# Mutating a nanobody against ribosomal protein L6

The target was 50S ribosomal protein L6 from Francisella tularensis.

Target sequence: NPVVIPRGVTIKFAAGNKVEVKGAKATLIKTFSTDVTFSVADNVATITPNNNSNNAVAQSGTARAILSNMVEGVSKGF

Starting nanobody, numbered sequentially rather than by an antibody scheme: DVQLQESGGGLVQAGGSLRLSCAASGSVSSFDIMGWWRQAPGKEREFVARIWNDGGTDLADSVKGRFTISIDSAENTLALQMNRLKPEDTAVYYCFAVDYNTYWGQGTQVTVSS

Predicted complex (target, then binder):
């Protein structure tokens, strides 16, 4: 599932697949596997594996779950 | 709306070089990430390379040591220098950029003959 980005939440990307998620309650930063690529469209973040290897696919699922938790945490609290 | 346009594709013999360019309608410095993906016929698309606004780069293992990604701020372009090309590099190469959204170019064909 894609990750919905609610109003008031911003996501910034930096070298090494470092992702900063900022919202009303907090700012969270995590560095993700470089086997995945983040994309954003229509206030939705999508995580795509960089190739079809089993490792890249697994890393993309893990990244989606973590990003979803980060977005919820910064907007609604922990 | 941001528009991206690739150029520099073509036919080259194995061992040769090509330089792809991606022109952006907005400032290249405004994006968090710019980069390249490729799709070979009958295959799923795959990541090639990216450069972050802070200057860090990341390349797929299959192209490390052969491809170099860079931004030319004066020309407002992203570039992909492709050296020692192999037939398996044959694909349509797509430029992408990320700010609040992700933008894609239309693609440029690279064909490497054996």
């Amino acid at each position: 599932n894609p990750v919905v980005i609610p109003r008031g939440v911003t996501i910034k990307f930096a070298a090494g697949n470092k992702v900063e998620v900022k919202g009303a309650k907090a700012t969270l930063i995590k560095t993700f596997s470089t086997d995945v690529t983040f994309s954003v469209a229509d206030n939705v973040a999508t995580i795509t594996p960089n190739n079809n290897s089993n490792n890249a696919v697994a890393q993309s699922g893990t990244a989606r779950a973590i990003l979803s938790n980060m977005v919820e945490g910064v907007s609604k609290g922990f | 709306d941001v528009q991206l346009q690739e150029s520099g594709g073509g036919l080259v013999q194995a061992g040769g070089s090509l330089r792809l360019s991606c022109a952006a309608s907005g400032s290249v410095s405004s994006f968090d990430i710019m980069g390249w993906w490729r799709q070979a016929p009958g295959k799923e698309r795959e990541f090639v390379a990216r450069i972050w606004n802070d200057g860090g780069t990341d390349l797929a293992d299959s192209v490390k040591g052969r491809f170099t990604i860079s931004i030319d701020s004066a020309e407002n372009t992203l570039a992909l220098q492709m050296n020692r090309l192999k037939p398996e590099d044959t694909a349509v190469y797509y430029c992408f950029a990320v700010d609040y959204n992700t933008y894609w170019g239309q693609g440029t064909q690279v064909t490497v003959s054996s």

All structures and binding effects described here were computed, and none was measured.

## Round 1: D32->E/I33->D/Y100->F

In the starting nanobody, the first parent, D32 formed a salt bridge with target K12 and a hydrogen bond to the backbone of target F13. Binder D32 and I33 both lay against that phenylalanine, while Y100 grazed target V40.

The mutant scored far below the parent and could not be placed reliably on the target. Putting a charge beside an aromatic ring may have been costly, though the mutations were not separated.

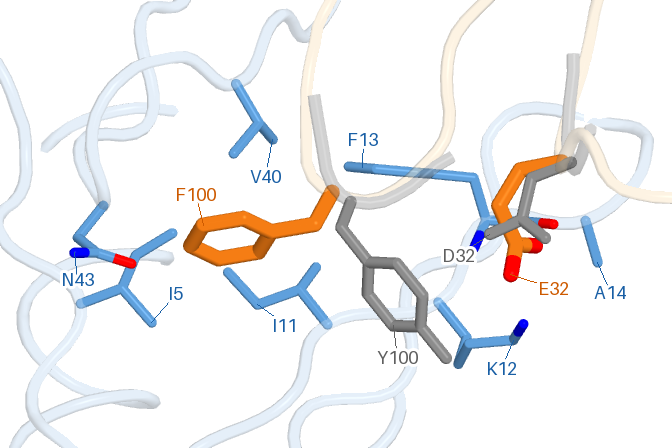
D32->E and Y100->F overlaid on the parent's pose near target K12, F13 and V40, with old side chains gray, new ones orange and target residues blue. Here and below, any dashes link polar atoms that lie close in one sampled model; the text counts only contacts that most of the models share.

## Round 2: D54->I/G56->W/T102->L

Binder D54 hydrogen-bonded to the backbone of target A15, which G56 brushed. Binder T102 rested on target S39 and bonded to the backbone of target V40.

Computed binding went down sharply, and no dependable complex emerged. Isoleucine and leucine cannot make side-chain hydrogen bonds, and tryptophan may have crowded CDR2.

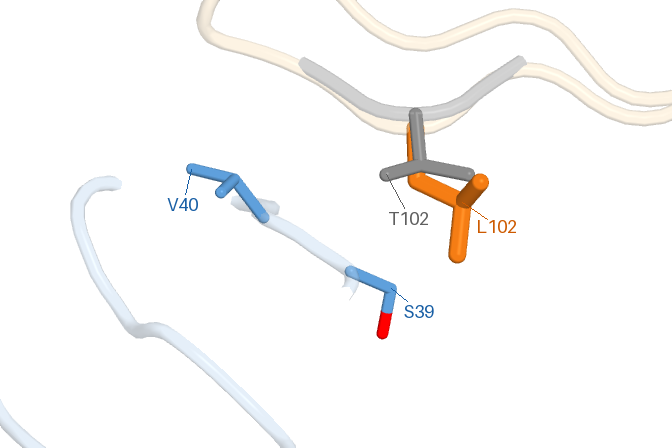
T102->L overlaid on the parent's pose, beside target S39 and V40.

## Round 3: D32->Y/R50->T/Y100->H

Binder R50 hydrogen-bonded to target T37 and to the target backbone at T34 and V36. Binder D32 engaged target K12 and F13, and Y100 skimmed target V40.

This combination was predicted to be very harmful, leaving the binding geometry uncertain. Threonine was probably too short to replace arginine's bonds, and tyrosine could not keep the salt bridge.

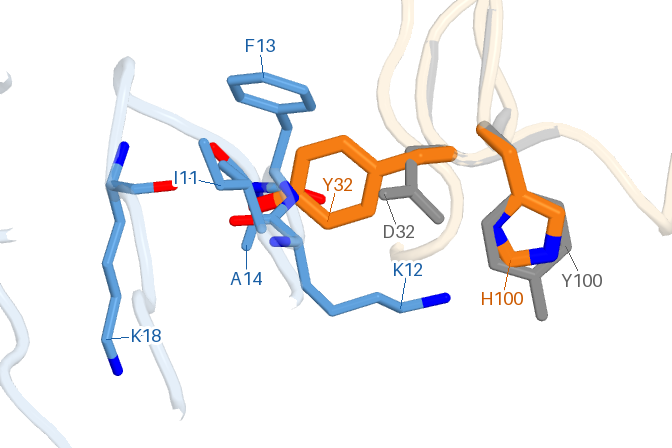
D32->Y and Y100->H in the parent's pose, with target K12, F13 and A14.

## Round 4: I33->Y

Binder I33, in CDR1, leaned against target F13. With tyrosine there, the modelled interface improved, and this design became the parent.

Y33 kept that contact, reached target T37 and hydrogen-bonded to the backbone of target F38. Binder V98 gained contact with target S39, although W52 and D54 lost their bonds to the target backbone. A ring tipped with a hydroxyl likely suited a site offering both nonpolar surface and an available strand backbone.

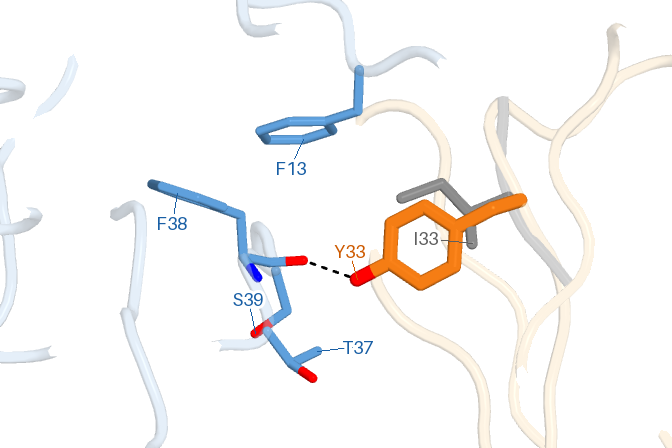
I33->Y among target F13, T37, F38 and S39.

## Round 5: W52->Y/D99->G/Y100->N

In CDR2, W52 covered target F13, A14, A15 and N17. In CDR3, D99 and Y100 only brushed target V40. The mutant was predicted to bind more tightly, and all three mutations were carried forward.

Y52 retained most of the packing and hydrogen-bonded to both the side chain and backbone of target N17. Binder R50 also bonded to that asparagine, D54 regained its bond to target A15, and F96 met target T37 as Y33 left it. The richer polar network may explain the gain, but the CDR3 changes could also have contributed.

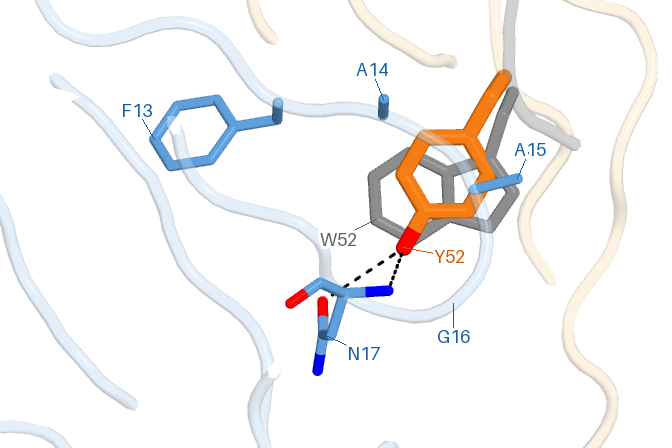
W52->Y alongside target residues F13 through N17.

## Round 6: V28->I

Binder V28, in CDR1, had no lasting contact with the target. Computed binding was essentially unchanged, and the parent was retained. I28 made no steady contact either, so its extra carbon presumably had nothing to act on.

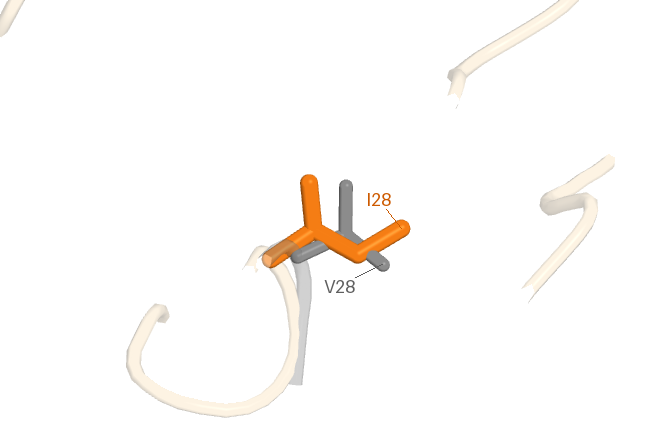
V28->I, with no target residue near enough to draw.

## Round 7: Y33->S

Binder Y33 touched target F13 and bonded to the backbone of target F38. With serine, the modelled interface deteriorated badly.

S33 had no stable partner, and binder R50, Y52 and D54 each lost a bond to the target backbone. This suggested that a large side chain here also helped keep CDR2 seated.

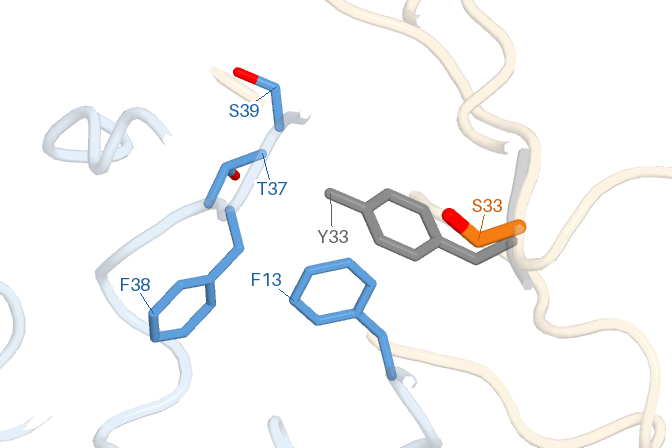
Y33->S near target F13, T37 and F38.

## Round 8: R50->A/D54->L/T102->D

All three binder residues bonded to the target backbone: R50 at T34 and V36, D54 at A15, and T102 at V40. The arginine also bonded to target N17 and T37.

The variant was predicted to bind much more weakly and had no trustworthy placement. Removing arginine's donors was a plausible cause, and aspartate may have been unwelcome near backbone carbonyls.

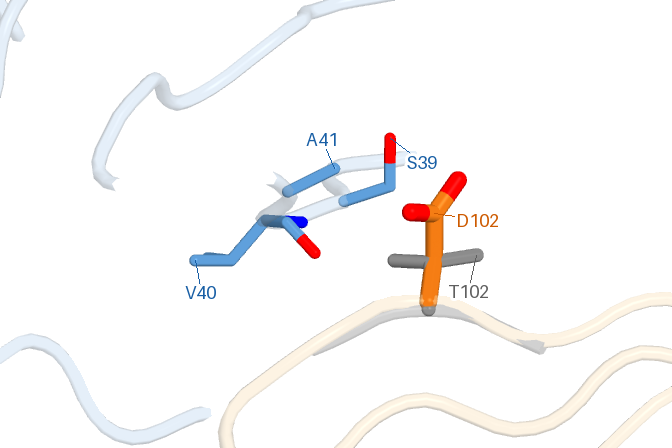
T102->D superimposed on the parent's pose, by target S39, V40 and A41.

## Round 9: D32->E/Y52->F/D54->Y

Binder D32 contacted target K12 and F13, while Y52 and D54 hydrogen-bonded to target N17 and A15, respectively. Computed binding went down steeply.

E32 still touched target F13 but lost the backbone bond. F52 kept its packing without bonding to target N17, and Y54 found no steady partner. Binder D58 shifted from target T34 to G16. The retained packing apparently could not make up for the missing hydrogen bonds.

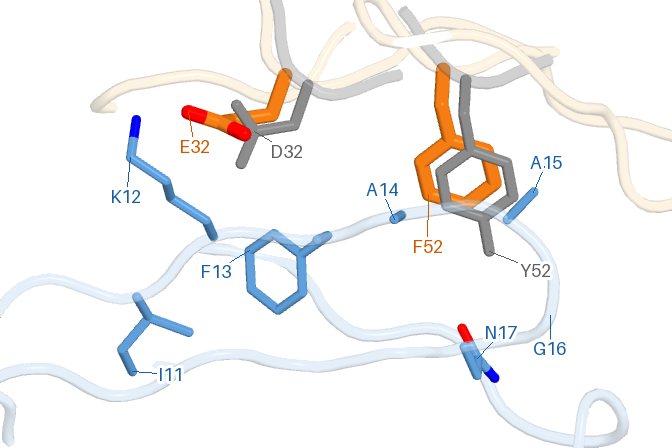
Y52->F and D32->E with target K12, F13, A15 and N17.

## Round 10: D32->E/R50->D/G99->F

Binder D32 held the backbone of target F13, R50 linked target N17, T34, V36 and T37, and G99 lay just within reach of target V40.

The design scored far below the parent, with no credible docking. Reversing the charge at position 50 likely put an acid opposite oxygens that needed a hydrogen-bond donor, although the other mutations may have added to the loss.

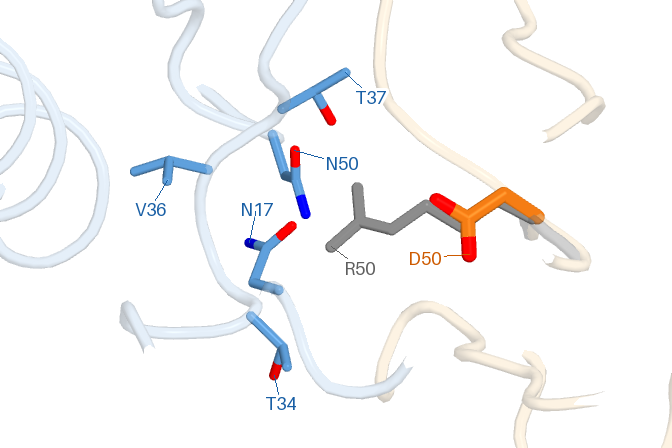
R50->D set in the parent's pose, facing target N17, T34, V36 and T37.

## Round 11: V28->I/S30->K/D58->H

Binder V28 and S30 made no persistent target contact, whereas D58, in CDR2, rested against target T34. The set was predicted to be helpful, and all three mutations entered the parent.

H58 kept the packing and added a hydrogen bond to the backbone of target T34. Binder Y33 returned to target T37, while Y52 lost its backbone bond to target N17. Histidine can donate a hydrogen bond where aspartate normally cannot, which offered a possible reason. I28 and K30 stayed off the interface, but no variant separated the histidine's effect from theirs.

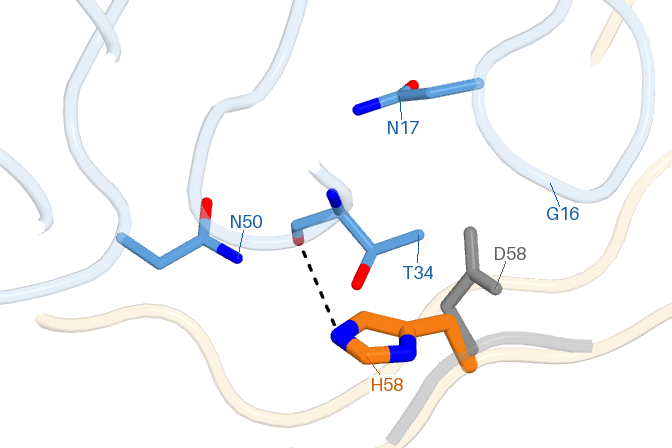
D58->H near target G16, N17, T34 and N50.

## Round 12: Y33->N/Y52->W/F96->V

Binder Y33 contacted target F13, T37 and F38, and F96 also touched that threonine. Binder Y52 covered target F13 to A15 and bonded to target N17. The modelled interface deteriorated severely.

N33 scarcely reached target F13, and V96 lost contact. W52 bonded to the backbone of target A14, while binder R50 lost its bonds to target N17, T34 and V36. Since tryptophan had served in earlier parents, shrinking the other two aromatics seemed the likelier problem.

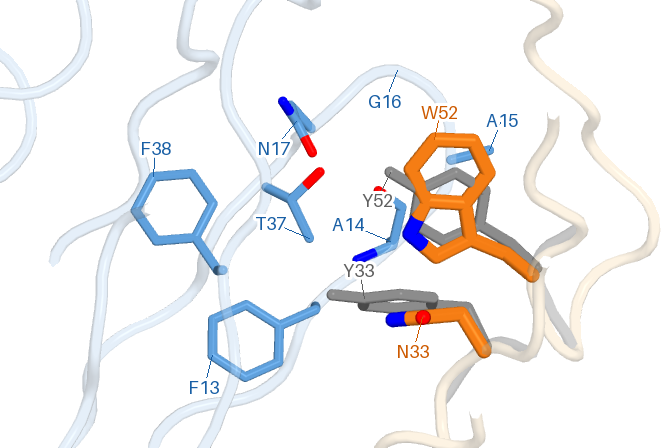
Y52->W and Y33->N with target F13, A14, N17, T37 and F38.

## Round 13: R50->L/D54->F/G56->T

Within CDR2, R50 bonded to target N17, T34, V36 and T37, D54 bonded to target A15, and G56 grazed that alanine.

Much weaker binding was predicted, without a well-defined complex. Hydrophobic replacements probably left the target's polar groups unpartnered.

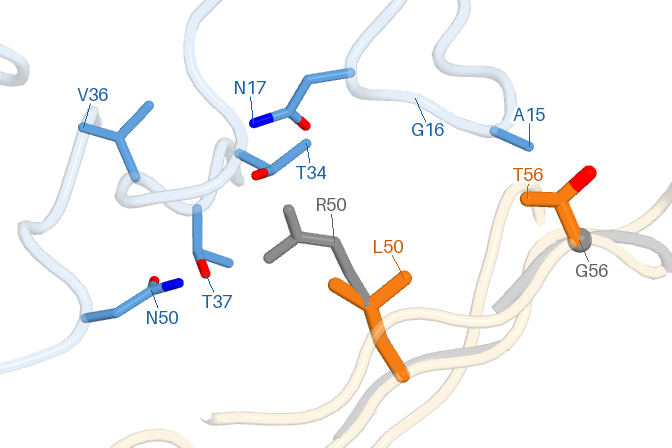
R50->L and G56->T overlaid on the parent's pose, near target A15, N17, T34 and T37.

## Round 14: D54->G

Binder D54's only steady contact was its hydrogen bond to the backbone of target A15. Glycine was predicted to be harmless but no real gain, so the parent kept D54.

G54 made no lasting contact, and the other interactions held. The bond therefore appeared dispensable, suggesting that earlier losses involving this position came from accompanying mutations or bulky replacements.

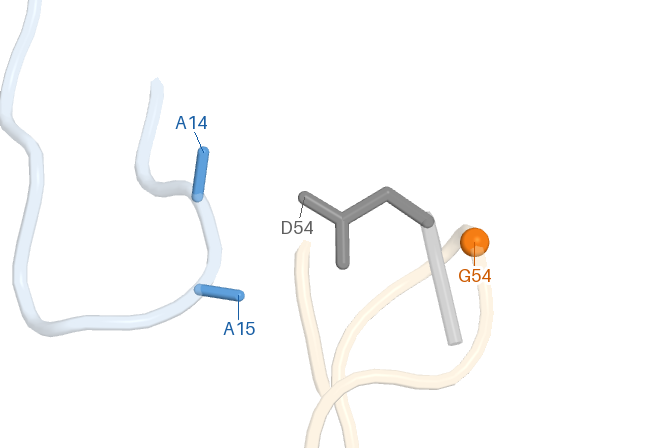
D54->G beside target A14 and A15.

## Round 15: R50->H

Binder R50, which bridged target N17, T34, V36 and T37, was mutated alone. The variant scored below the parent.

H50 merely rested on target T37, with none of arginine's hydrogen bonds. Binder Y33 also lost target T37, and H58 lost its bond to target T34. Histidine probably lacked the reach and multiple donors needed to span this site.

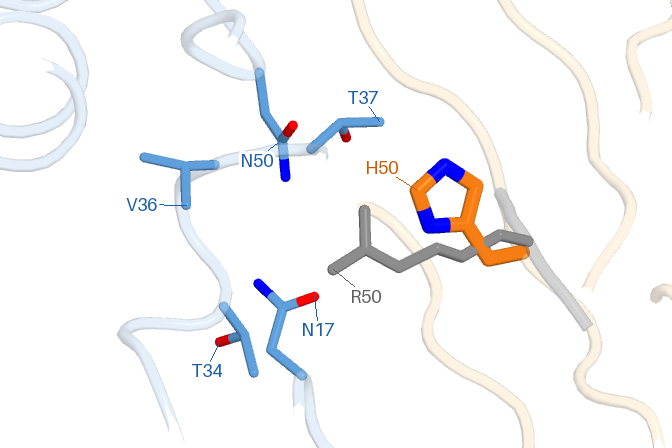
R50->H among target N17, T34, V36 and T37.

## Round 16: D32->I/Y52->V/T102->M

Binder D32, Y52 and T102 hydrogen-bonded to target F13, N17 and V40, respectively, and each also provided packing.

Computed binding dropped heavily, and the nanobody's position became uncertain. Stripping a polar side chain from every CDR at once may have removed too many anchors.

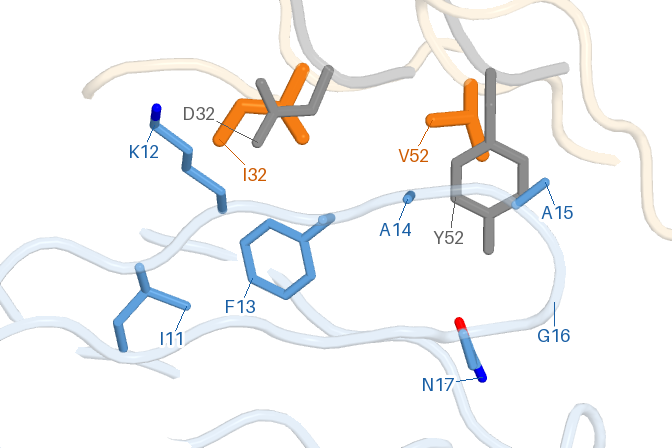
Y52->V and D32->I along target residues I11 through N17.

## Round 17: G56->R/G99->D/N101->D

These binder residues made only glancing contacts: G56 with target A15, G99 with target V40, and N101 with target V40 to D42. Together the mutations were predicted to be strongly harmful.

R56 settled against target A15, and both aspartates remained peripheral. Binder Y52 regained a backbone bond to target N17 but left target F13, W37 left target N50, and D54 lost its bond. The contacts did not clearly explain so large a drop. Repulsion from target D42 or lost glycine flexibility might have contributed.

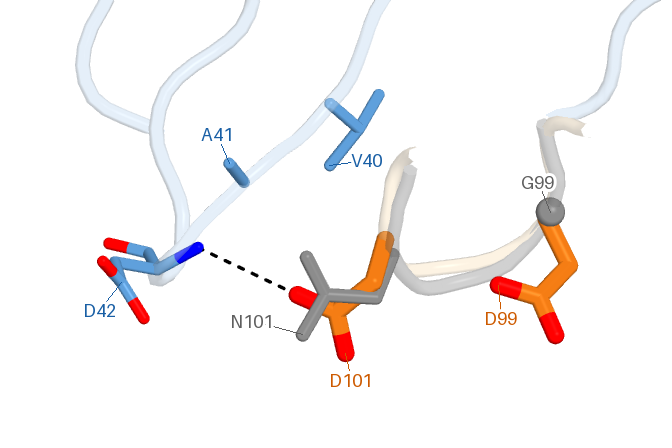
N101->D and G99->D near target V40, A41 and D42.

## Round 18: R50->T/G99->M/N100->S

Binder R50 maintained its network around target T34 and T37, while G99 and N100 skirted target V40.

The mutant scored far below the parent and lacked a convincing orientation. Losing arginine was the likeliest cause, though CDR3 changed too.

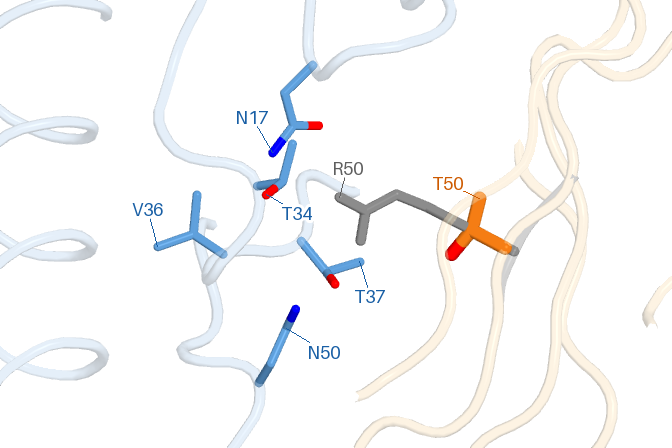
R50->T in the parent's pose, with target N17, T34, V36 and T37.

## Round 19: Y33->A/R50->Q/F96->T

Binder Y33, R50 and F96 converged on target T37, and the first two also bonded to the nearby target backbone.

Predicted binding was far weaker, and no reliable complex was obtained. Two small residues and a glutamine probably could not replace two rings and an arginine.

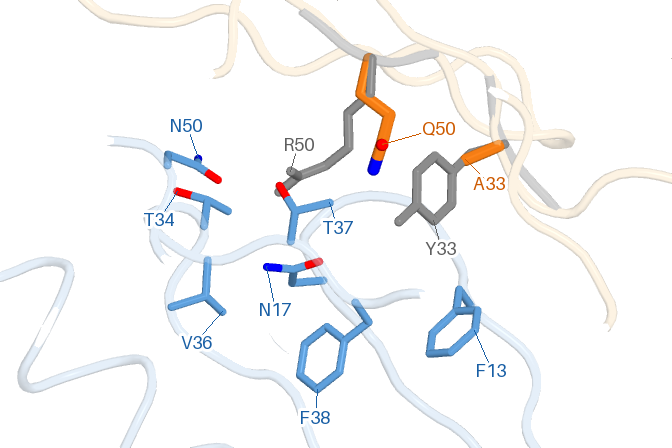
R50->Q and Y33->A overlaid on the parent's pose, near target F13, T34, T37 and F38.

## The resulting design and the target's preferences

The best design was the round 11 parent, carrying V28->I/S30->K/I33->Y/W52->Y/D58->H/D99->G/Y100->N. It scored far above the starting nanobody, and its interface was predicted with confidence.

Final sequence: DVQLQESGGGLVQAGGSLRLSCAASGSISKFDYMGWWRQAPGKEREFVARIYNDGGTHLADSVKGRFTISIDSAENTLALQMNRLKPEDTAVYYCFAVGNNTYWGQGTQVTVSS

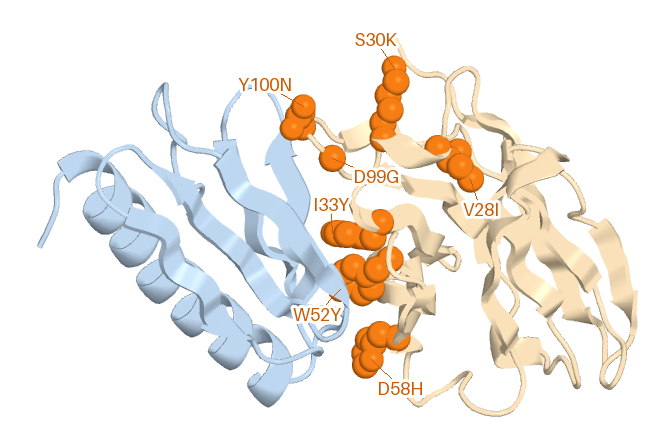
The final complex, with the target pale blue, the binder pale orange and side chains that differ from the start as orange spheres.

The predictions favored a binder that combined aromatic packing around target F13 and T37 with hydrogen bonds to the target's exposed backbone. Single mutations gave the clearest support to tyrosine at binder position 33 and arginine at 50. Binder Y52 and H58, both rings able to donate a hydrogen bond, were favored as parts of combinations.

The best model also kept the small polar binder residues D32 and T102 against the backbone of target F13 and V40. Binder F96 and V98 added nonpolar packing, and framework W37 and F47, never mutated, met target N50. Binder positions 28 and 54 tolerated isoleucine and glycine, respectively.

The predictions disfavored shrinking binder Y33 or replacing R50. With less certainty about individual mutations, they also disfavored trading several hydrogen-bonding side chains for hydrophobic ones, or adding charges together at binder positions 56, 99 and 101.